A nanobody at the surface of an archaeal exosome protein

The target is an exosome protein from a Nitrososphaerota archaeon, possibly a single domain of it: MAGNEIQSVEVSFFVHATEDESRLVRAVSSFFSLSEPEVEALEGHFGNRISHVTFRVTREGAARLFSRIVALLSGEETVAILGDRGRNIDERGALYLRFSKQELLAGRLVLAENDPVRLKLKPRGYLKGDPATFYAARLGRHPH

The starting binder is a 112-residue nanobody: EVQLVESGGGLVQAGGSLRLSCVASGITIEGDAMAWYRQPPGNERDWVATIVDSITLYADSVKGRFTVSRDNAKNTLYLQMNSLEPEDTATYYCWDYDIEIWGQGTLVTVSS

Structure prediction before any mutation:
């Protein structure tokens, strides 16, 4: 299975004071079939706050999530992800994907750089060779 | 390897200033949400400041005295600390919310 080489996926995002936390959590959780998140509140004395929301998925769940992401990405999006390897793939082989919060609220998966829903994918074990080549082979597996 | 390395700490008199640097290697940090934390001697880590996109948020104890910023060309996060007080004495750590790693810390000692 395409995703069985992925050990874990972390899905995280920030919730700003002007945003509806419950709505965002439900939308992201529903879109990716996630369980309960961890929430860290960053708050000053006078009510300014940002929440950092994190979902963690391991093993079979992570494999299914990766496979679903691969199926949803366009060829153009795949090229964009692989083209910025210094930002999207680290030396340990982790893959970082960033999607629009607003598009996810509308049920769509769209790449975004500003205030995204972030996915950190860790491969199972260590990777031989270039991590970018590893992901190019897996992200390029689109059905005909 | 992916690392965050803090520097710029040292001994400074109360009222003084320091600029801390956190240099990333092994990945580009441009666009990442990042934070500074500090651990006073014998205490837990306390949140200091966070930067998300263009938004900065500060703990009340440092607001108006500390400024977080970044230089993407140098893959570096900064903490400018002004009007330092003895209560600011701590080991300062940077944290990247995307990568989820800590730096090793840089010690700041503020004498009266």
């Amino acid at each position: 299975m395409a995703g069985n080489e992925i050990q874990s996926v972390e899905v995280s995002f920030f919730v700003h004071a002007t945003e509806d936390e419950s709505r965002l959590v439900r939308a992201v959780s529903s879109f990716f079939s996630l369980s309960e998140p961890e929430v860290e509140a960053l708050e000053g004395h006078f009510g300014n706050r940002i929440s950092h929301v994190t979902f963690r998925v391991t093993r079979e769940g992570a494999a299914r999530l990766f496979s679903r992401i691969v199926a949803l990405l366009s060829g153009e999006e795949t090229v964009a992800i692989l083209g910025d390897r210094g930002r999207n793939i680290d030396e340990r082989g982790a893959l970082y994907l960033r999607f629009s919060k607003q598009e996810l609220l509308a049920g769509r998966l769209v790449l975004a750089e500003n205030d995204p829903v972030r996915l950190k994918l860790k491969p199972r074990g260590y990777l031989k060779g270039d991590p970018a080549t590893f992901y190019a082979a897996r992200l390029g597996r689109h059905p005909h | 390897e992916v690392q965050l390395v803090e520097s710029g700490g040292g001994l400074v008199q109360a009222g003084g200033s320091l600029r801390l640097s956190c240099v990333a290697s092994g990945i580009t940090i441009e666009g990442d949400a990042m934070a500074w934390y500090r651990q006073p001697p014998g205490n837990e880590r306390d949140w200091v400041a966070t930067i998300v996109d263009s938004i900065t948020l500060y703990a009340d104890s440092v607001k108006g005295r500390f400024t977080v910023s970044r230089d993407n060309a140098k893959n570096t996060l900064y903490l400018q600390m002004n009007s330092l007080e003895p209560e600011d004495t701590a080991t300062y750590y940077c944290w990247d919310y995307d990568i989820e790693i800590w730096g090793q810390g840089t010690l700041v000692t503020v004498s009266s």

The site spans target strands bearing Phe14, His16, Leu42, His52, Tyr96, Arg98, Arg118 and Lys120, together with Arg87 in a helix and loop residues such as His45, Glu91 and Glu113. At the start, the nanobody's CDR1 meets target Arg87, CDR2 covers His16 and Leu42, and CDR3 lies against Phe14, His52, Tyr96 and Arg118. Numbering is sequential along each chain rather than by an antibody convention. All structures and binding outcomes here are computed predictions, not measurements. Each candidate carries one change to the nanobody and is compared with the current lead, initially the starting sequence.

With p.Tyr97Leu in CDR3, predicted affinity falls sharply. The tyrosine packs against target Phe14 and His52, whereas the leucine candidate yields no reliable binding arrangement. Leucine is hydrophobic but lacks a broad, flat ring, so hydrophobicity alone seems insufficient here.

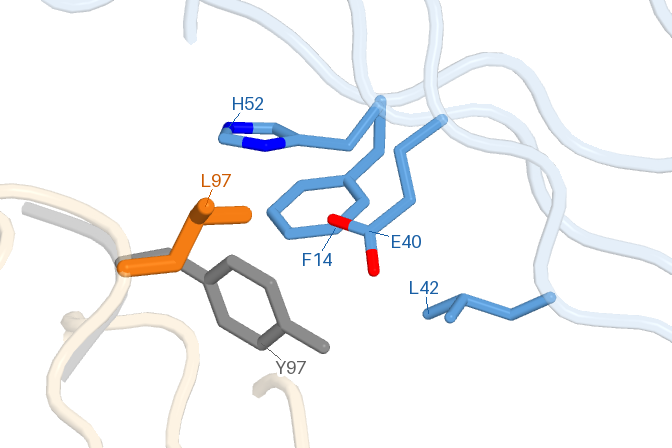
The p.Tyr97Leu candidate overlaid on the earlier pose, with the old side chain gray, the new one orange, and target Phe14, Glu40, Leu42 and His52 blue. In every panel, a dashed line is a polar contact in that particular model; the description keeps to bonds found in a majority of the models.

The CDR1 change p.Gly31Ile is predicted to bind better. Glycine only grazes target Arg87, and isoleucine makes no consistent contact, so the benefit appears indirect, perhaps through a reshaped loop. Binder Ile29 now packs on target Arg87 and Tyr96, and binder Val2 gains a backbone hydrogen bond to target Glu91. Meanwhile, binder Ile27 and Asp32 lose their hold on Arg87, and binder Val52 leaves target His16. This candidate becomes the current lead.

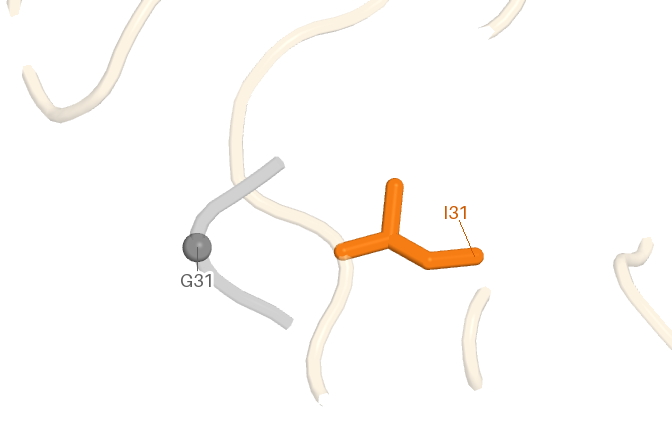
The p.Gly31Ile change, with the old binder overlaid on the new pose and no target residue near enough to draw.

Also in CDR1, p.Gly26Ala leaves predicted affinity essentially unchanged. Glycine and alanine both merely brush target Glu91, so the added methyl group has little to act on. The lead keeps glycine.

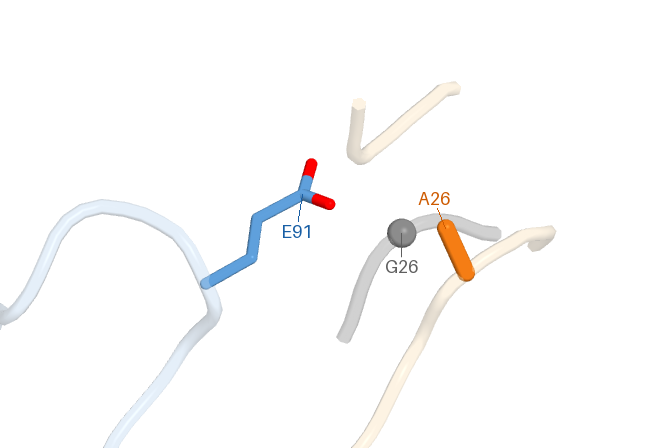
The p.Gly26Ala change beside target Glu91.

The change p.Tyr97Arg is computed to be strongly unfavorable. The ring that rests on target Phe14 and His52 is gone, and the model cannot place the nanobody with confidence. A flexible, charged side chain is probably a poor partner for these rings.

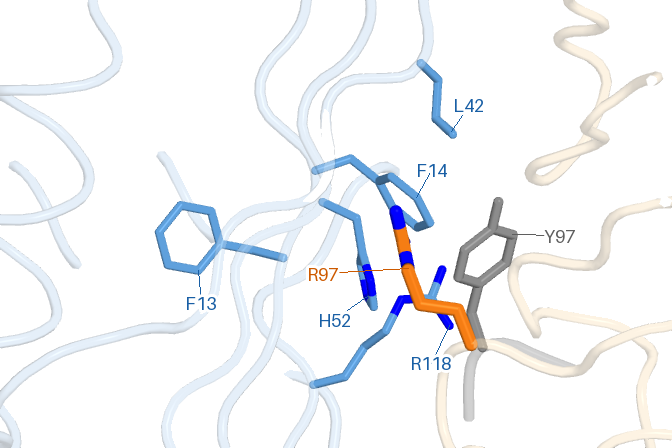
The p.Tyr97Arg candidate overlaid on the earlier pose, with target Phe13, Phe14, Leu42, His52 and Arg118.

Predicted binding holds about level with p.Gly26Gln. Despite its length and polar amide, glutamine has only the glancing contact with target Glu91 that glycine has. The position appears peripheral, and the change is not kept.

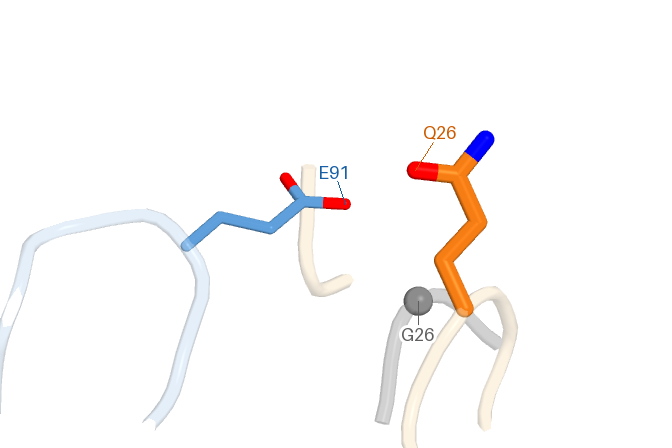
The p.Gly26Gln change near target Glu91, with the old binder overlaid on the new pose.

The candidate with p.Asp32Asn in CDR1 is predicted to bind worse. In the current lead, the aspartate forms salt bridges with target Arg98 and Arg118; neutral asparagine manages only a hydrogen bond to Arg98. Binder Ile31 gains contacts with target Arg87, Glu113 and Arg118, but binder Ile29 loses its packing and binder Glu30 its backbone hydrogen bond to Arg98. This arginine-rich surface seems to reward a negative charge.

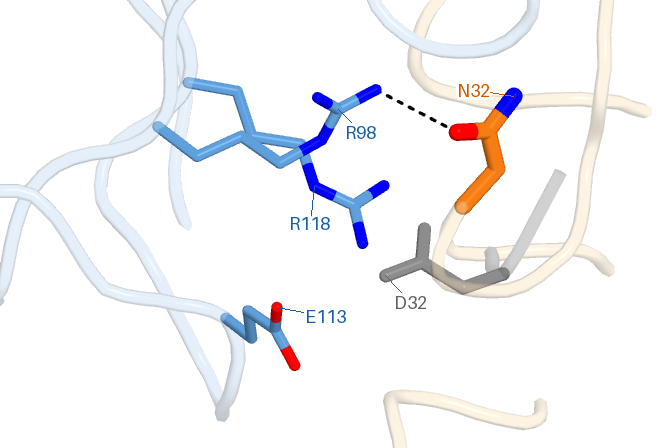
The p.Asp32Asn change with target Arg98, Glu113 and Arg118.

Predicted affinity falls with p.Tyr97Phe. The ring still packs on target Phe14 and His52, and the differences lie elsewhere. Binder Glu30 and Asp32 lose their bonds to target Arg98, while binder Val52 and Ile55 gain packing on target His16 and binder Asp53 approaches the like-charged target Asp115. The missing hydroxyl has no identified partner, so the contacts do not explain why removing it has these effects.

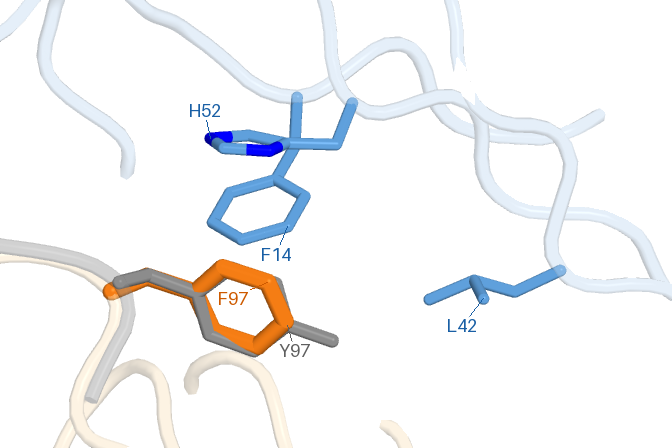
The p.Tyr97Phe change with target Phe14, Leu42 and His52.

In CDR3, p.Ile99Thr is computed to be unfavorable. Isoleucine makes a backbone hydrogen bond to target Lys120, whereas threonine lacks it and only skims target Arg87, Tyr96 and Arg98. The bonds from binder Val2 to target Glu91 and from binder Asp32 to Arg98 also disappear. A smaller side chain may seat the loop less firmly.

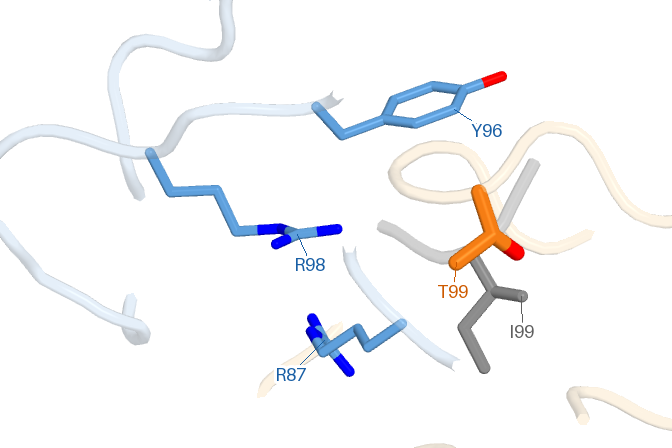
The p.Ile99Thr change with target Arg87, Tyr96 and Arg98, the old binder overlaid on the new pose.

With p.Ile99Tyr, predicted affinity rises sharply. Tyrosine preserves the backbone hydrogen bond to target Lys120, packs on target Tyr96, and hydrogen-bonds to both the side chain and backbone of target Arg87. A long ring with a polar tip plausibly suits this mixed surface. The pose shifts as well: binder Thr28 gains a backbone hydrogen bond to Arg87, Asp32 regains its salt bridge there, and Ile31 packs on target Glu113, while binder Val2 and Ile29 give up their earlier contacts. The current lead now carries Ile31 and Tyr99.

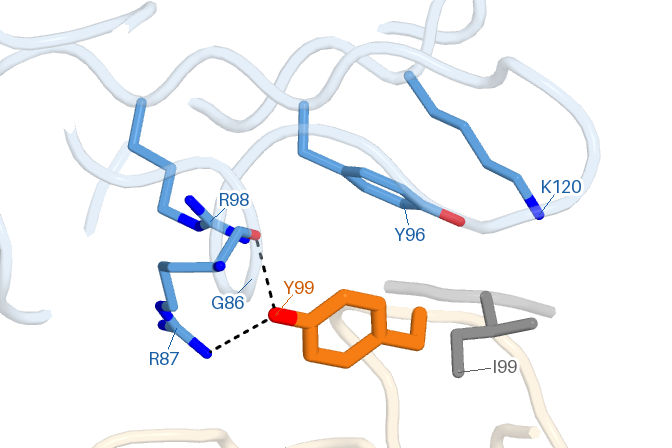
The p.Ile99Tyr change with target Gly86, Arg87, Tyr96, Arg98 and Lys120.

The neighboring change p.Asp98Asn is predicted to bind worse. The binder's salt bridge to target Arg98 becomes a hydrogen bond, while packing and a backbone hydrogen bond with target Arg118 persist. Binder Glu100 gains a salt bridge to Arg118, but in this lead it apparently does not make up for the lost charge.

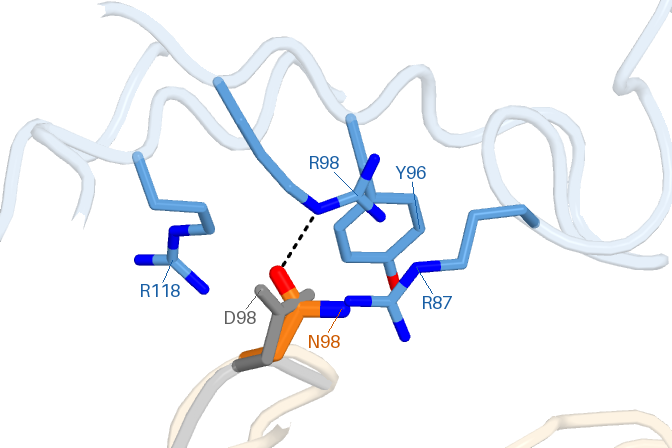
The p.Asp98Asn change with target Arg87, Tyr96, Arg98 and Arg118.

Predicted affinity falls steeply with p.Ile31Met. Isoleucine packs on target Glu113; methionine instead packs on target Arg87 and makes a backbone hydrogen bond to target Arg118, while binder Tyr97 loses its own backbone bond to that residue. The branched isoleucine may brace CDR1 better than flexible methionine, although the contacts hardly account for so large a drop.

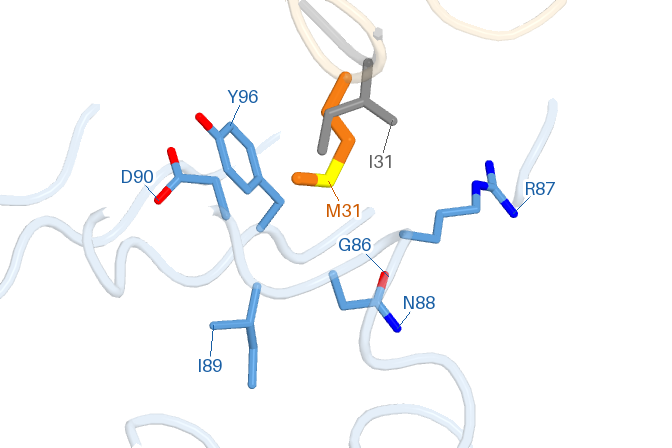
The p.Ile31Met change with target Gly86, Arg87, Asn88, Ile89, Asp90 and Tyr96, the old binder overlaid on the new pose.

In CDR2, p.Tyr58Thr is computed to be favorable. The tyrosine makes only fleeting contact with target Glu43, Gly44 and His45, whereas threonine forms a backbone-to-backbone hydrogen bond with His45. Binder Thr56 gains a backbone hydrogen bond to target Asn48, and binder Asp60 a hydrogen bond to His45, although binder Lys63 no longer packs there. A smaller residue that favors extended backbones may let the two chains align more closely. Thr58 joins Ile31 and Tyr99 in the current lead.

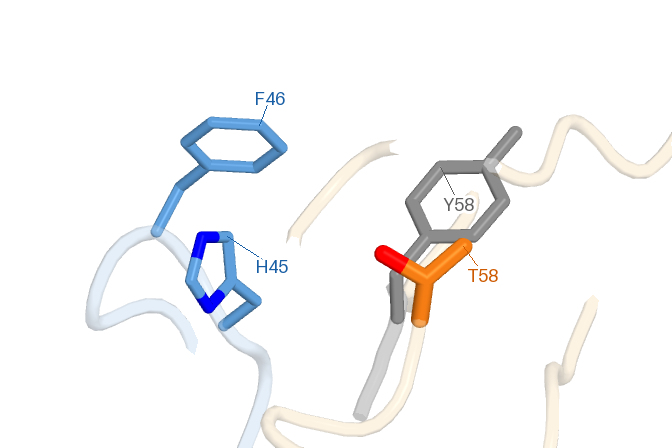
The p.Tyr58Thr change with target His45 and Phe46.

The p.Tyr97Glu candidate is predicted to bind far worse. Packing on target Phe14 and His52 is lost, and the nanobody adopts a different pose, with the glutamate close to target Glu10. Both the missing ring and repulsion between like charges probably contribute.

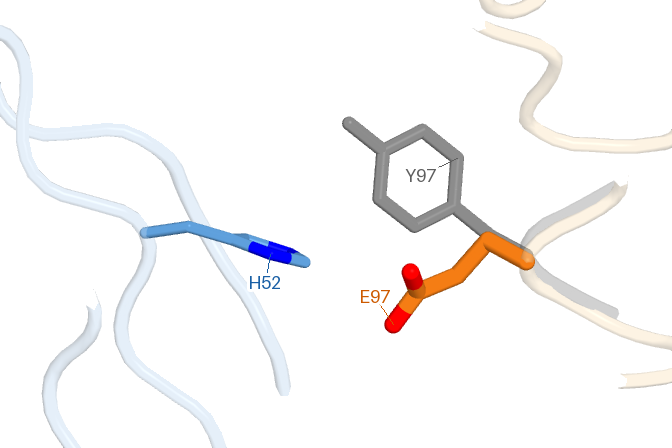
The p.Tyr97Glu change with target His52, the old binder overlaid on the new pose.

Repeated in the lead that carries Thr58, p.Asp98Asn makes little difference to predicted affinity. Again the salt bridge to target Arg98 gives way to a hydrogen bond, and the contacts with target Arg118 remain. These contacts do not explain why the outcome differs from before, but the charge evidently matters less in some backgrounds. The lead keeps aspartate.

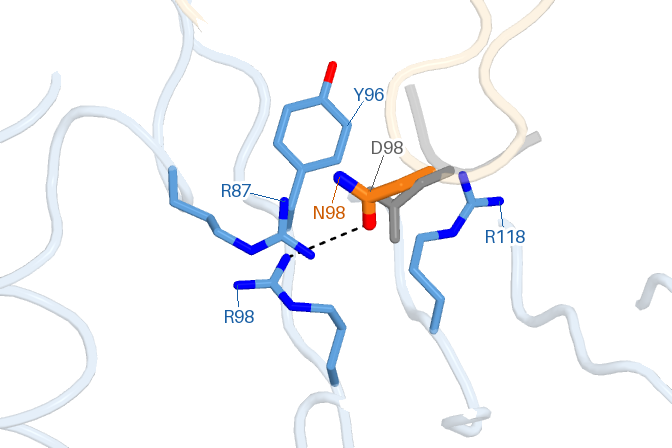
The p.Asp98Asn change in the Thr58 background, with target Arg87, Tyr96, Arg98 and Arg118.

For p.Tyr97Asn, the computed effect is strongly unfavorable. A short polar amide replaces the ring lying on target Phe14 and His52, and no dependable pose emerges. As with leucine, arginine and glutamate, losing the aromatic ring is the likely cause.

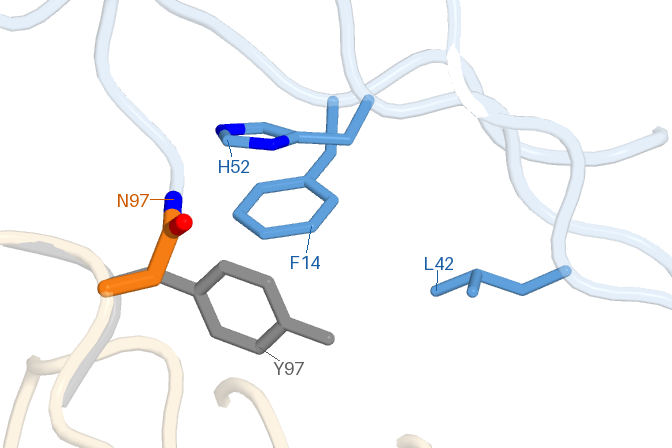
The p.Tyr97Asn candidate overlaid on the earlier pose, with target Phe14, Leu42 and His52.

The best design overall combines p.Gly31Ile, p.Tyr58Thr and p.Ile99Tyr, has a confidently modelled interface, and is predicted to bind far better than the start. Its sequence is: EVQLVESGGGLVQAGGSLRLSCVASGITIEIDAMAWYRQPPGNERDWVATIVDSITLTADSVKGRFTVSRDNAKNTLYLQMNSLEPEDTATYYCWDYDYEIWGQGTLVTVSS

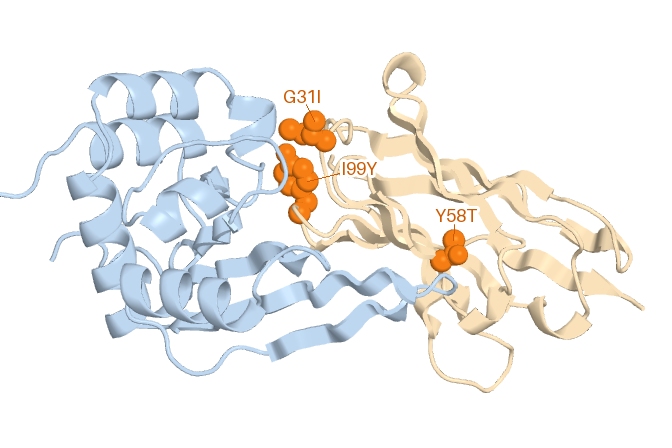
The whole final complex, with the target pale blue, the binder pale orange, and side chains that differ from the start as orange spheres.

The predictions favor a binder that brings two CDR3 tyrosines to this target. Tyr97 covers target Phe14 and His52; every non-aromatic replacement tried is computed to be very costly, and even phenylalanine falls short. Tyr99 packs on target Tyr96 and hydrogen-bonds to Arg87, outperforming isoleucine, which in turn outperforms threonine. Facing the target's arginines, aspartate is favored at binder position 32 and, less consistently, at 98. In CDR1, position 31 prefers isoleucine to glycine or methionine, while position 26 is indifferent to the changes tried.

In CDR2, the predictions favor compact threonine over tyrosine at 58, with backbone pairing to target His45. Binder Trp47, Val52, Ile55 and Leu57 supply hydrophobic packing around target Leu42, His16 and Ile50, though their individual contributions are untested. The changes to avoid, on these predictions, are removing the ring at 97, shrinking the side chain at 99, putting methionine at 31 and neutralizing the charge at 32.